Side chains at the interface of a minibinder and D-cysteine desulfhydrase

Our starting design was a helical minibinder of 76 residues, modelled with its first, third and fourth helices lying against D-cysteine desulfhydrase from Bacteroidales. All the structures and binding outcomes here were estimated by computation, and none was measured.

The binder began with this sequence: MLSWLELRARARKALKEFAETGSEEKARKKYNEALALGYTKDDILQAASPAYYYDVGPGDKPAHQFLTFMNKLYKE

And this was the target: MNNTFLIHENYTINGQRLKIVRDDIFPFIGGGNKARKAVAYEKFLKEEGYNAIVTCGGVQSNHNRAMALMCAKNRWKCHLCIQGSKERFAEEKGNALLDRLSGAECELINPEDTATAMDRAMEDLRARGYNPFYVIGGGHNLSGGTCFVEAVQELKRQCDEEGWKPDYLFLASGTGSTQAGIQVGLDMVGWGDVKCVGISVARKKEKGIQVIAEFANMLATHYGLEKDYKDRILFNTDYLFGGYENYTDEMKDYLDGIMKQSGLVFDTTYSGKGFWGMMQEIEKCRLWNKKILFWHTGGIMNIMK

Predicted starting complex, target first:
Amino acid sequence: MNNTFLIHENYTINGQRLKIVRDDIFPFIGGGNKARKAVAYEKFLKEEGYNAIVTCGGVQSNHNRAMALMCAKNRWKCHLCIQGSKERFAEEKGNALLDRLSGAECELINPEDTATAMDRAMEDLRARGYNPFYVIGGGHNLSGGTCFVEAVQELKRQCDEEGWKPDYLFLASGTGSTQAGIQVGLDMVGWGDVKCVGISVARKKEKGIQVIAEFANMLATHYGLEKDYKDRILFNTDYLFGGYENYTDEMKDYLDGIMKQSGLVFDTTYSGKGFWGMMQEIEKCRLWNKKILFWHTGGIMNIMK
Amino acid sequence: MLSWLELRARARKALKEFAETGSEEKARKKYNEALALGYTKDDILQAASPAYYYDVGPGDKPAHQFLTFMNKLYKE
């Protein structure tokens, strides 16, 4: 029996019917896909006897916030290698504020020093008598993918009760483990014909596809699936606007309008690019009459920075 | 106390050897050597992941194959 939490809601937005998976309000503080991962990591870490973690991310990393709060809840040590400016981290609210309040060890680093800093933190924690777990930035360890396979299994169960199945599933896609988990989950529930489209928030097409496919292949091996995802990943890079955290006034104004009519909250770095890109693709590709699902991966803490 | 830095160095060397030879048998030998020193299978897998993600970088085919094989050993 799958005990995975999942909520979805039906919307009509600018005349388009959508089903939206509400992971943005996932019931762990700050919400989002990183909160779902953190709950899965918490279970794993308890079962395996870990009492600390070392991980990394940017100043406003949702991953860092979720891990720091999960560790605080369990009275575990959390060492954050924070890729960014000391000044920005000290001054900003949102995720950075929660990191500071969590009691996590917050080490500011240059991004190129990530592996060295994390290795030193692991060595130090072990020398101090802790049993730390090494978490790849963005939550790219196994639990970060399997939790989304389980979420898709629950989505399928709920959708079967309604007699509904998507033609398309859209999400904002960053480091790729969320999309990889969803893709493998779709195949496992017999929804392999569903078009799972990641809207890139940062990565260029070739690298993004490769990373998602590689993580999906690892998950497939874990589940005993004989699939190679190399040519199965849909990853749209038309909405990068020059890179991470970049956006246009047009997108911002559009999202502000959507928030006012729907109560859905979108940030301009992650979930907003996903939603904007989805709505543009629906128009461009004439998907108006298709059954469309948006997996809302969060962003509320990002707008509070 | 067993050193994480030494285990990470071992993982980097094991990846380099695997990239040069393709030998699962040699990778298994390195895995077993780490176990014999007292590292757990969890330690060894954790140390292999950064070899792929940070030391070489995602997208390198031999490094991905190495990590895939290390995950297989972990499940045995």

On the binder's first helix, W4, L5 and R8 gathered around D119 of a target helix. From the third helix, Q46, S49, P50, Y53 and Y54 lay along a target strand and loop running from F133 to H140. A binder loop and the start of the fourth helix met another target helix around E214. A script chose the mutations, and each mutant was compared with the best design up to that point, which I'll call the parent.

(1) With R8→I, in the binder's first helix, the predicted association with the target deteriorated sharply. The arginine had rested against target D119 and formed a salt bridge with it, whereas the mutant could not be placed on the target with confidence. Isoleucine is short, branched and uncharged, so it presumably had little to offer that carboxylate. The starting design remained the parent.

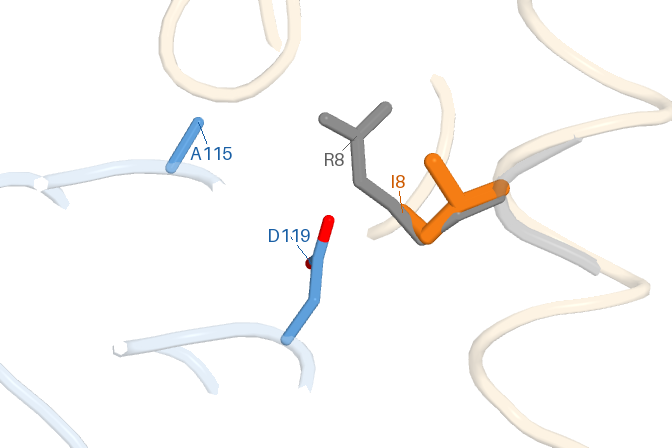
Binder R8→I is laid onto the parent's pose, with the old side chain in gray, the new one in orange, and target A115 and D119 in blue. Throughout, dashed lines are the polar contacts of just the one model drawn; a bond that most other predictions lack is treated as absent in the text.

(2) For P50→A, in the binder's third helix, the predicted affinity improved. Proline had sat against target Y134, and alanine did the same, so the contacts alone did not explain the gain. Proline lacks the backbone NH that a helix uses for hydrogen bonding, and alanine may have eased the helix while keeping a small nonpolar surface against the ring. This mutation was carried forward.

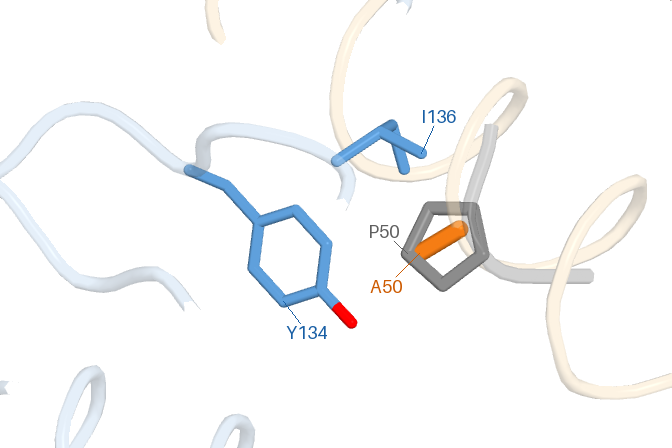
Binder P50→A is shown beside target Y134 and I136.

(3) From what the model said, M1→E, at the binder's N-terminus, likely had no real effect on binding. Methionine had leaned on target R126. You might have expected glutamate to pair with that arginine, but it found no lasting partner, perhaps because a chain end moves so freely. The methionine contact apparently counted for little, and the parent was kept.

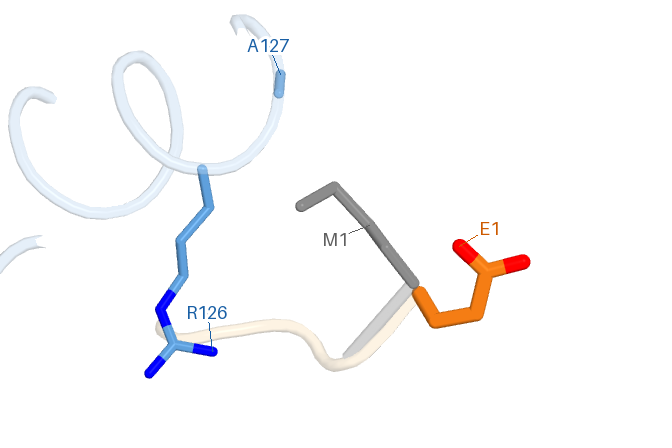
Binder M1→E is shown near target R126 and A127.

(4) It seemed from the prediction that R8→Y, placed in the parent's first helix, was highly unfavorable to binding. No reliable bound arrangement emerged. Tyrosine is large and can donate a hydrogen bond, but a rigid, neutral ring was probably a poor substitute for the flexible, charged side chain that had paired with target D119. Arginine stayed.

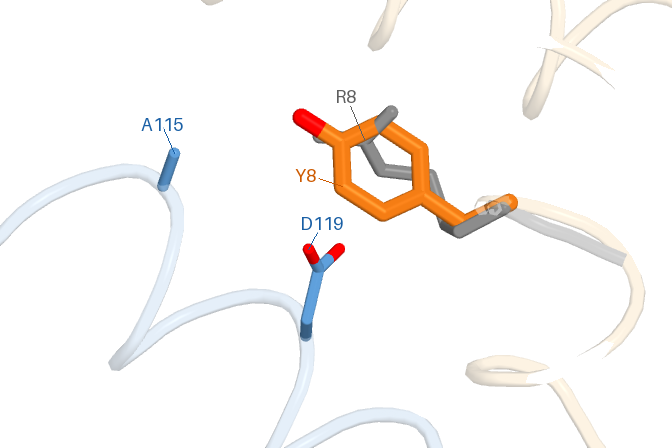
Binder R8→Y is overlaid on the parent's pose, next to target A115 and D119.

(5) With L67→M, in the binder's fourth helix, the modelled association improved. Both leucine and methionine nestled against target M218, but nearby, binder H64 gained a hydrogen bond to target N217, and binder K72 came to rest on target T221. My reading is that the unbranched, more pliable methionine kept the hydrophobic contact while letting the two helices settle together. The parent now carried P50→A/L67→M.

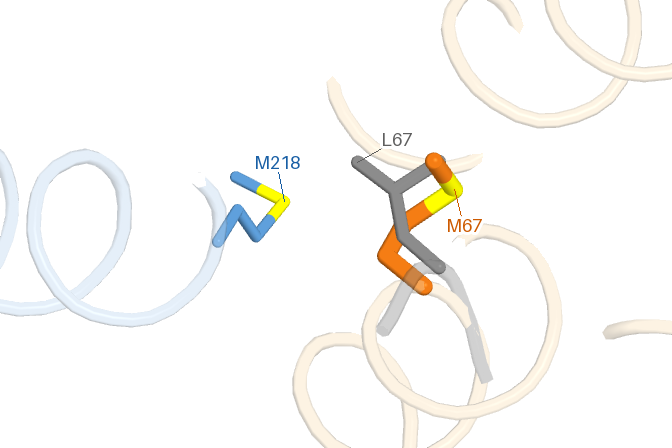
Binder L67→M is shown with target M218.

(6) For R8→L, back in the binder's first helix, the computed affinity was severely compromised. Where arginine had made its salt bridge to target D119, there was now no trustworthy complex to inspect. Leucine is very comfortable in a helix, so the trouble more likely came from giving up reach and charge opposite an acidic residue. The mutation was dropped.

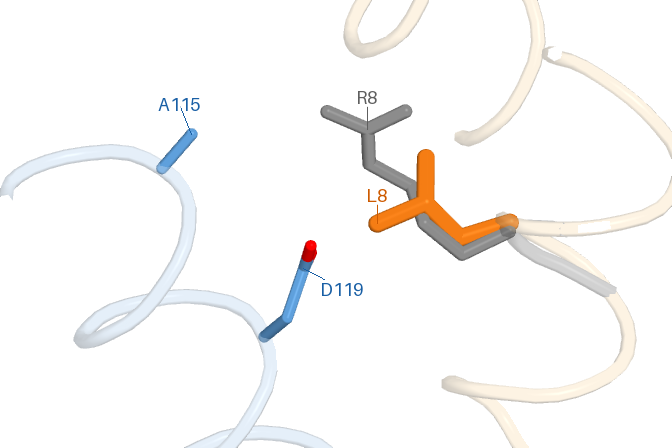
Binder R8→L is superimposed on the parent's pose, with target A115 and D119.

(7) According to the model, R8→A in the binder likely diminished binding a great deal. Alanine's methyl group only grazed target D119. Binder R12, a helical turn along, formed a salt bridge with that aspartate instead, but this did not make up the loss. Farther away, binder D42 came off target F44 and Y50, and binder Y54 came off target M218, suggesting that R8 helped seat the third helix too. The parent was unchanged.

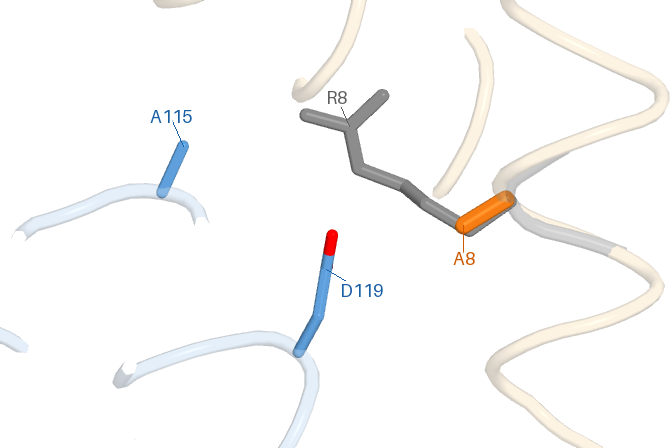
Binder R8→A is shown facing target A115 and D119.

(8) Placed in the parent, R8→M appeared unfavorable to predicted binding, though less drastically than the earlier replacements there. Methionine hardly met target D119. Once again binder R12 took up the salt bridge, and binder Y54 lost its contact with target M118. A long, unbranched side chain may have imitated arginine's stalk well enough to soften the damage, but it had no charged tip. It was not retained.

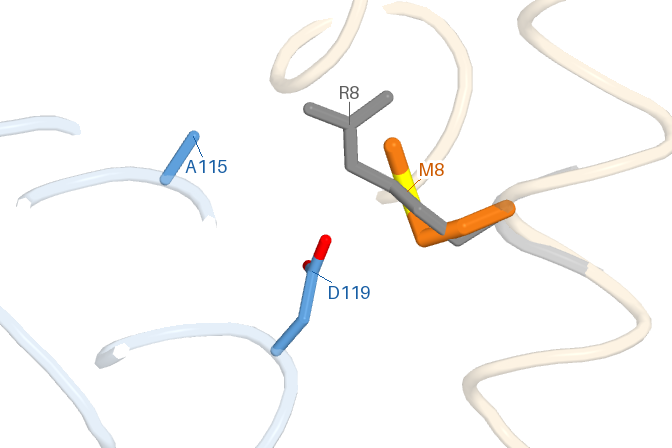
Binder R8→M is drawn alongside target A115 and D119.

(9) With Q46→F, in the binder's third helix, the computed association deteriorated badly. Glutamine had lain against target F133 and Y134 while hydrogen bonding to target Y50 and to the backbone of Y134. The mutant's position on the target was left uncertain. Those aromatic neighbors might look inviting for phenylalanine, but its ring could not replace the amide's hydrogen bonds and may also have been too bulky. Glutamine was kept.

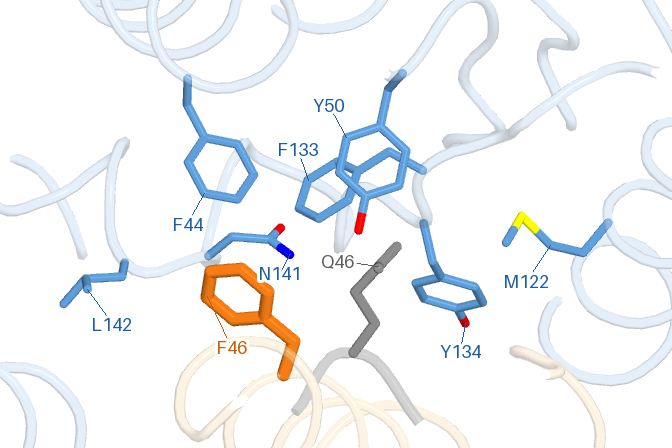
Binder Q46→F is shown among target F44, Y50, M122, F133, Y134, N141 and L142.

(10) For W4→R, near the start of the binder's first helix, the expected affinity fell steeply. Tryptophan had pressed against target D119, M122 and Y134, with a hydrogen bond to D119 and a backbone hydrogen bond to target E123. With arginine, no dependable binding mode was found. Although a positive charge might seem suited to those acids, the site probably needed the indole's broad nonpolar face. The parent held on to W4.

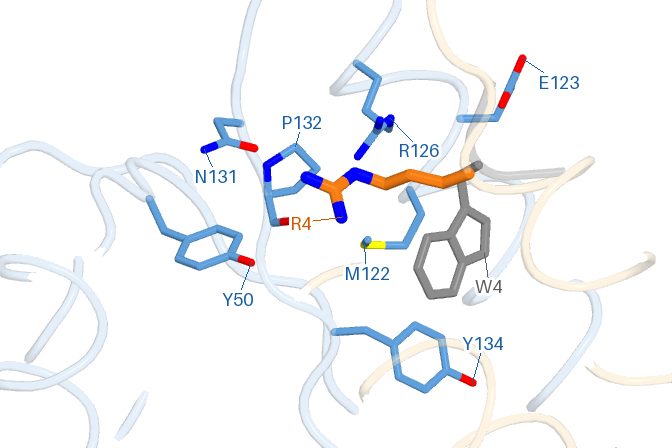
Binder W4→R is laid onto the parent's pose, amid target residues including M122, E123, R126 and Y134.

(11) The model indicated that Y54→I, in the binder's third helix, likely diminished binding. Isoleucine preserved the contacts with target A115, Y134 and I136, but lost the one with M118 and the hydrogen bond to the backbone of G137. Elsewhere, binder D42 left target Y50, and hydrogen bonds disappeared between binder Y53 and target H140 and between binder G59 and target E214. A new salt bridge from binder R12 to target D119 did not compensate. Tyrosine's length and hydroxyl seemed to matter beyond simple hydrophobicity, and it stayed.

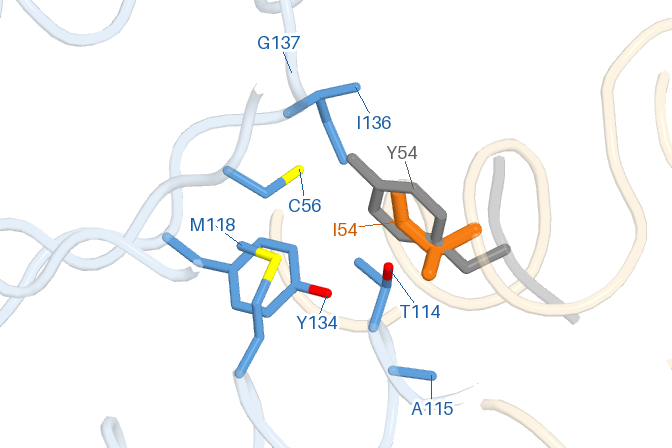
Binder Y54→I is shown with target residues including A115, M118, Y134, I136 and G137.

(12) Introduced into the parent's loop between the third and fourth helices, G59→D was predicted to be unfavorable to binding. Glycine's backbone had hydrogen bonded to target E214, while aspartate lay against target K207 and Q210 instead. Binder Y53 and H64 also lost their hydrogen bonds to target H140 and N217, respectively, and binder D42 parted from target Y50. The new carboxylate may have been repelled by E214, or the loop may have needed glycine's flexibility. The mutant was set aside.

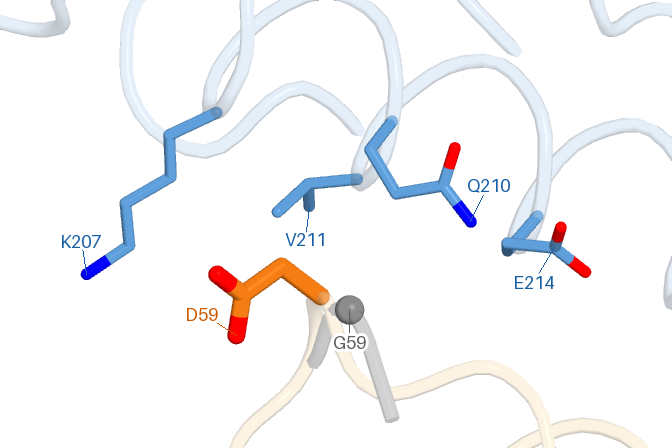
Binder G59→D is shown next to target K207, Q210, V211 and E214.

(13) With S49→W, in the binder's third helix, the predicted association seemed to hold about level. Serine had touched only target I136, whereas tryptophan also reached L142, F215 and M218, and binder H64 gained contact with that same methionine. However, the hydrogen bonds from binder Y53 to target H140 and from binder H64 to target N217 were lost. The added hydrophobic burial and the polar losses plausibly cancelled out, and serine remained.

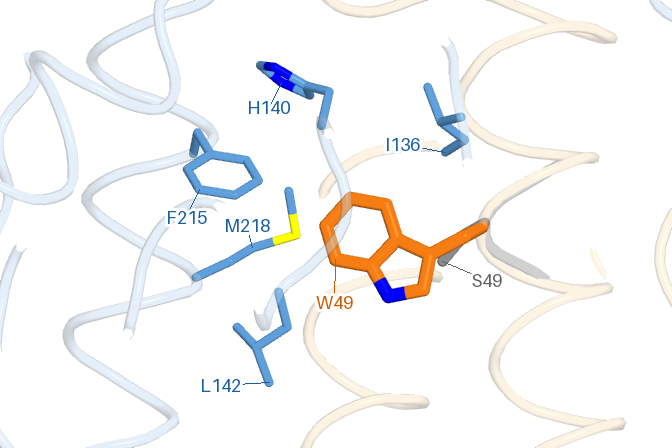
Binder S49→W is shown among target I136, H140, L142, F215 and M218.

(14) For L2→W, in the binder's N-terminal loop, the modelled affinity was essentially unaltered. A backbone hydrogen bond to target R126 gave way to tryptophan resting against that arginine. Meanwhile, binder D43 lost its salt bridge to R126, and binder Q46 its hydrogen bond to target Y50. An indole can pair well with an arginine, but here it looked like an even trade, and it was not carried forward.

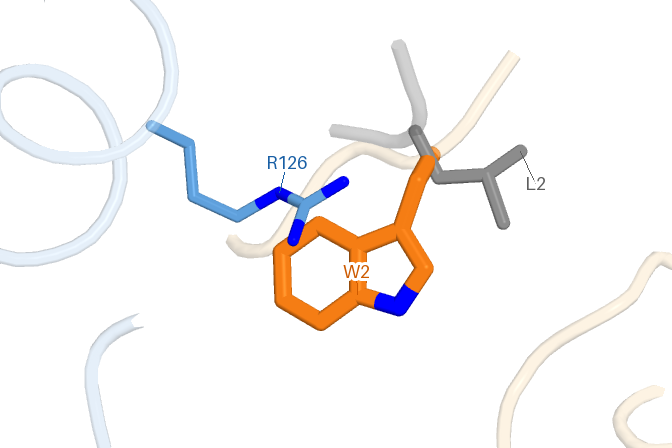
Binder L2→W is drawn with target R126.

(15) By the model's account, R8→K, in the binder's first helix, likely diminished binding. Lysine kept both the packing and the salt bridge with target D119, so the local contacts did not explain the decline. The losses lay elsewhere, as binder D42, Y54 and K72 drew away from target F44, M118 and T221, respectively. Arginine's longer reach and flat guanidinium group may have held the binder in a position that charge alone could not reproduce. R8 was retained.

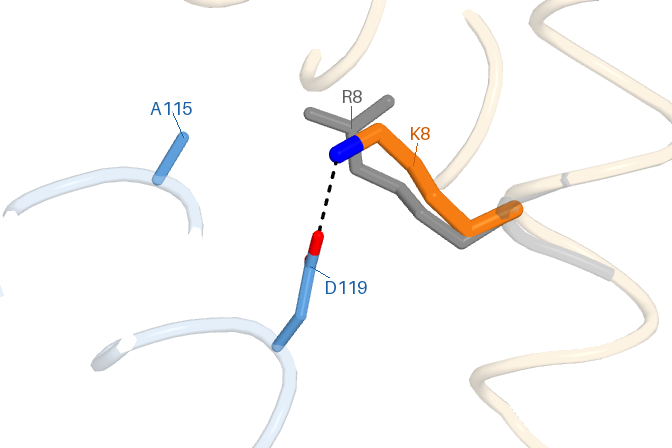
Binder R8→K is shown opposite target A115 and D119.

(16) It seemed from the prediction that N71→F, placed in the parent's fourth helix, was favorable to binding. Asparagine had merely brushed target M218 and T221, while phenylalanine settled against both and reached target L142. The ring presumably covered a largely nonpolar patch that the small amide had left unused. The third helix's contacts shifted as well. Binder D43 now packed against target Y50, and binder Q46 exchanged its hydrogen bond to Y50 and its packing against target Y134 for both kinds of contact with target N141. This mutation was kept.

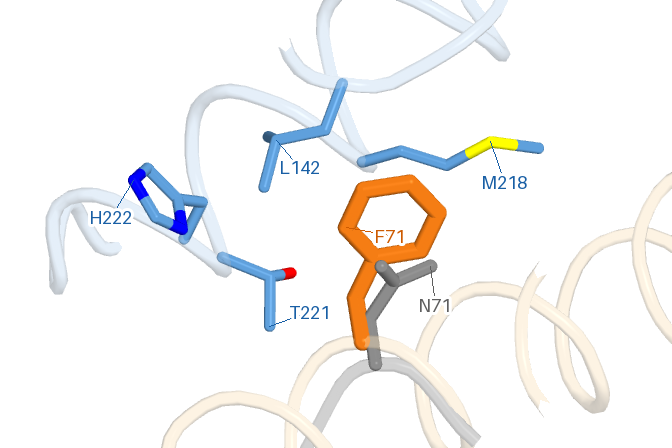
Binder N71→F is shown with target L142, M218, T221 and H222.

The best design overall therefore carried P50→A/L67→M/N71→F. Its interface was modelled with confidence, and it was predicted to bind far better than the starting design.

This was its sequence: MLSWLELRARARKALKEFAETGSEEKARKKYNEALALGYTKDDILQAASAAYYYDVGPGDKPAHQFMTFMFKLYKE

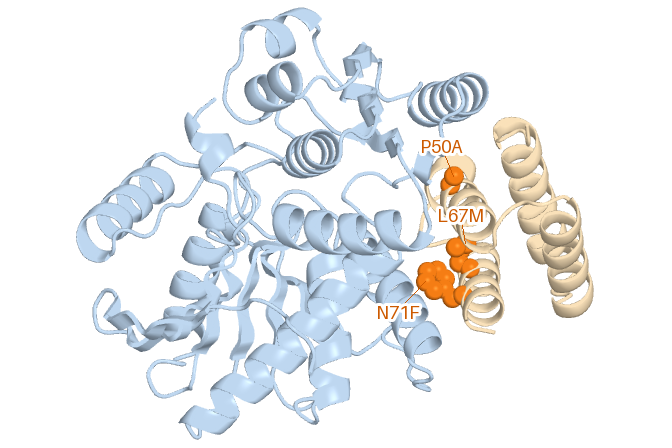
The whole final complex is shown with the target in pale blue, the binder in pale orange, and the side chains of P50→A/L67→M/N71→F as orange spheres.

So what did this target want from a binder? Around target D119, the predictions favored arginine at binder position 8 over every replacement tried, even lysine, and tryptophan at position 4 to cover target M122 and Y134. Along the target's strand and loop, they favored binder Q46 and Y54, which combined packing with hydrogen bonds to the target's backbone, and a small, helix-friendly alanine at binder position 50. Opposite target E214, they preferred glycine in the binder's loop at position 59. Around target L142, M218 and T221, they rewarded hydrophobic side chains on the fourth helix, a flexible methionine at 67 and an aromatic ring at 71.

The predictions argued against swapping the hydrogen-bonding side chains at binder positions 8, 46 and 54 for purely nonpolar ones, and against arginine at 4 or aspartate at 59. They also gave no advantage to the changes tried at the N-terminus, or to extra bulk at binder position 49, where new packing came at the expense of existing hydrogen bonds.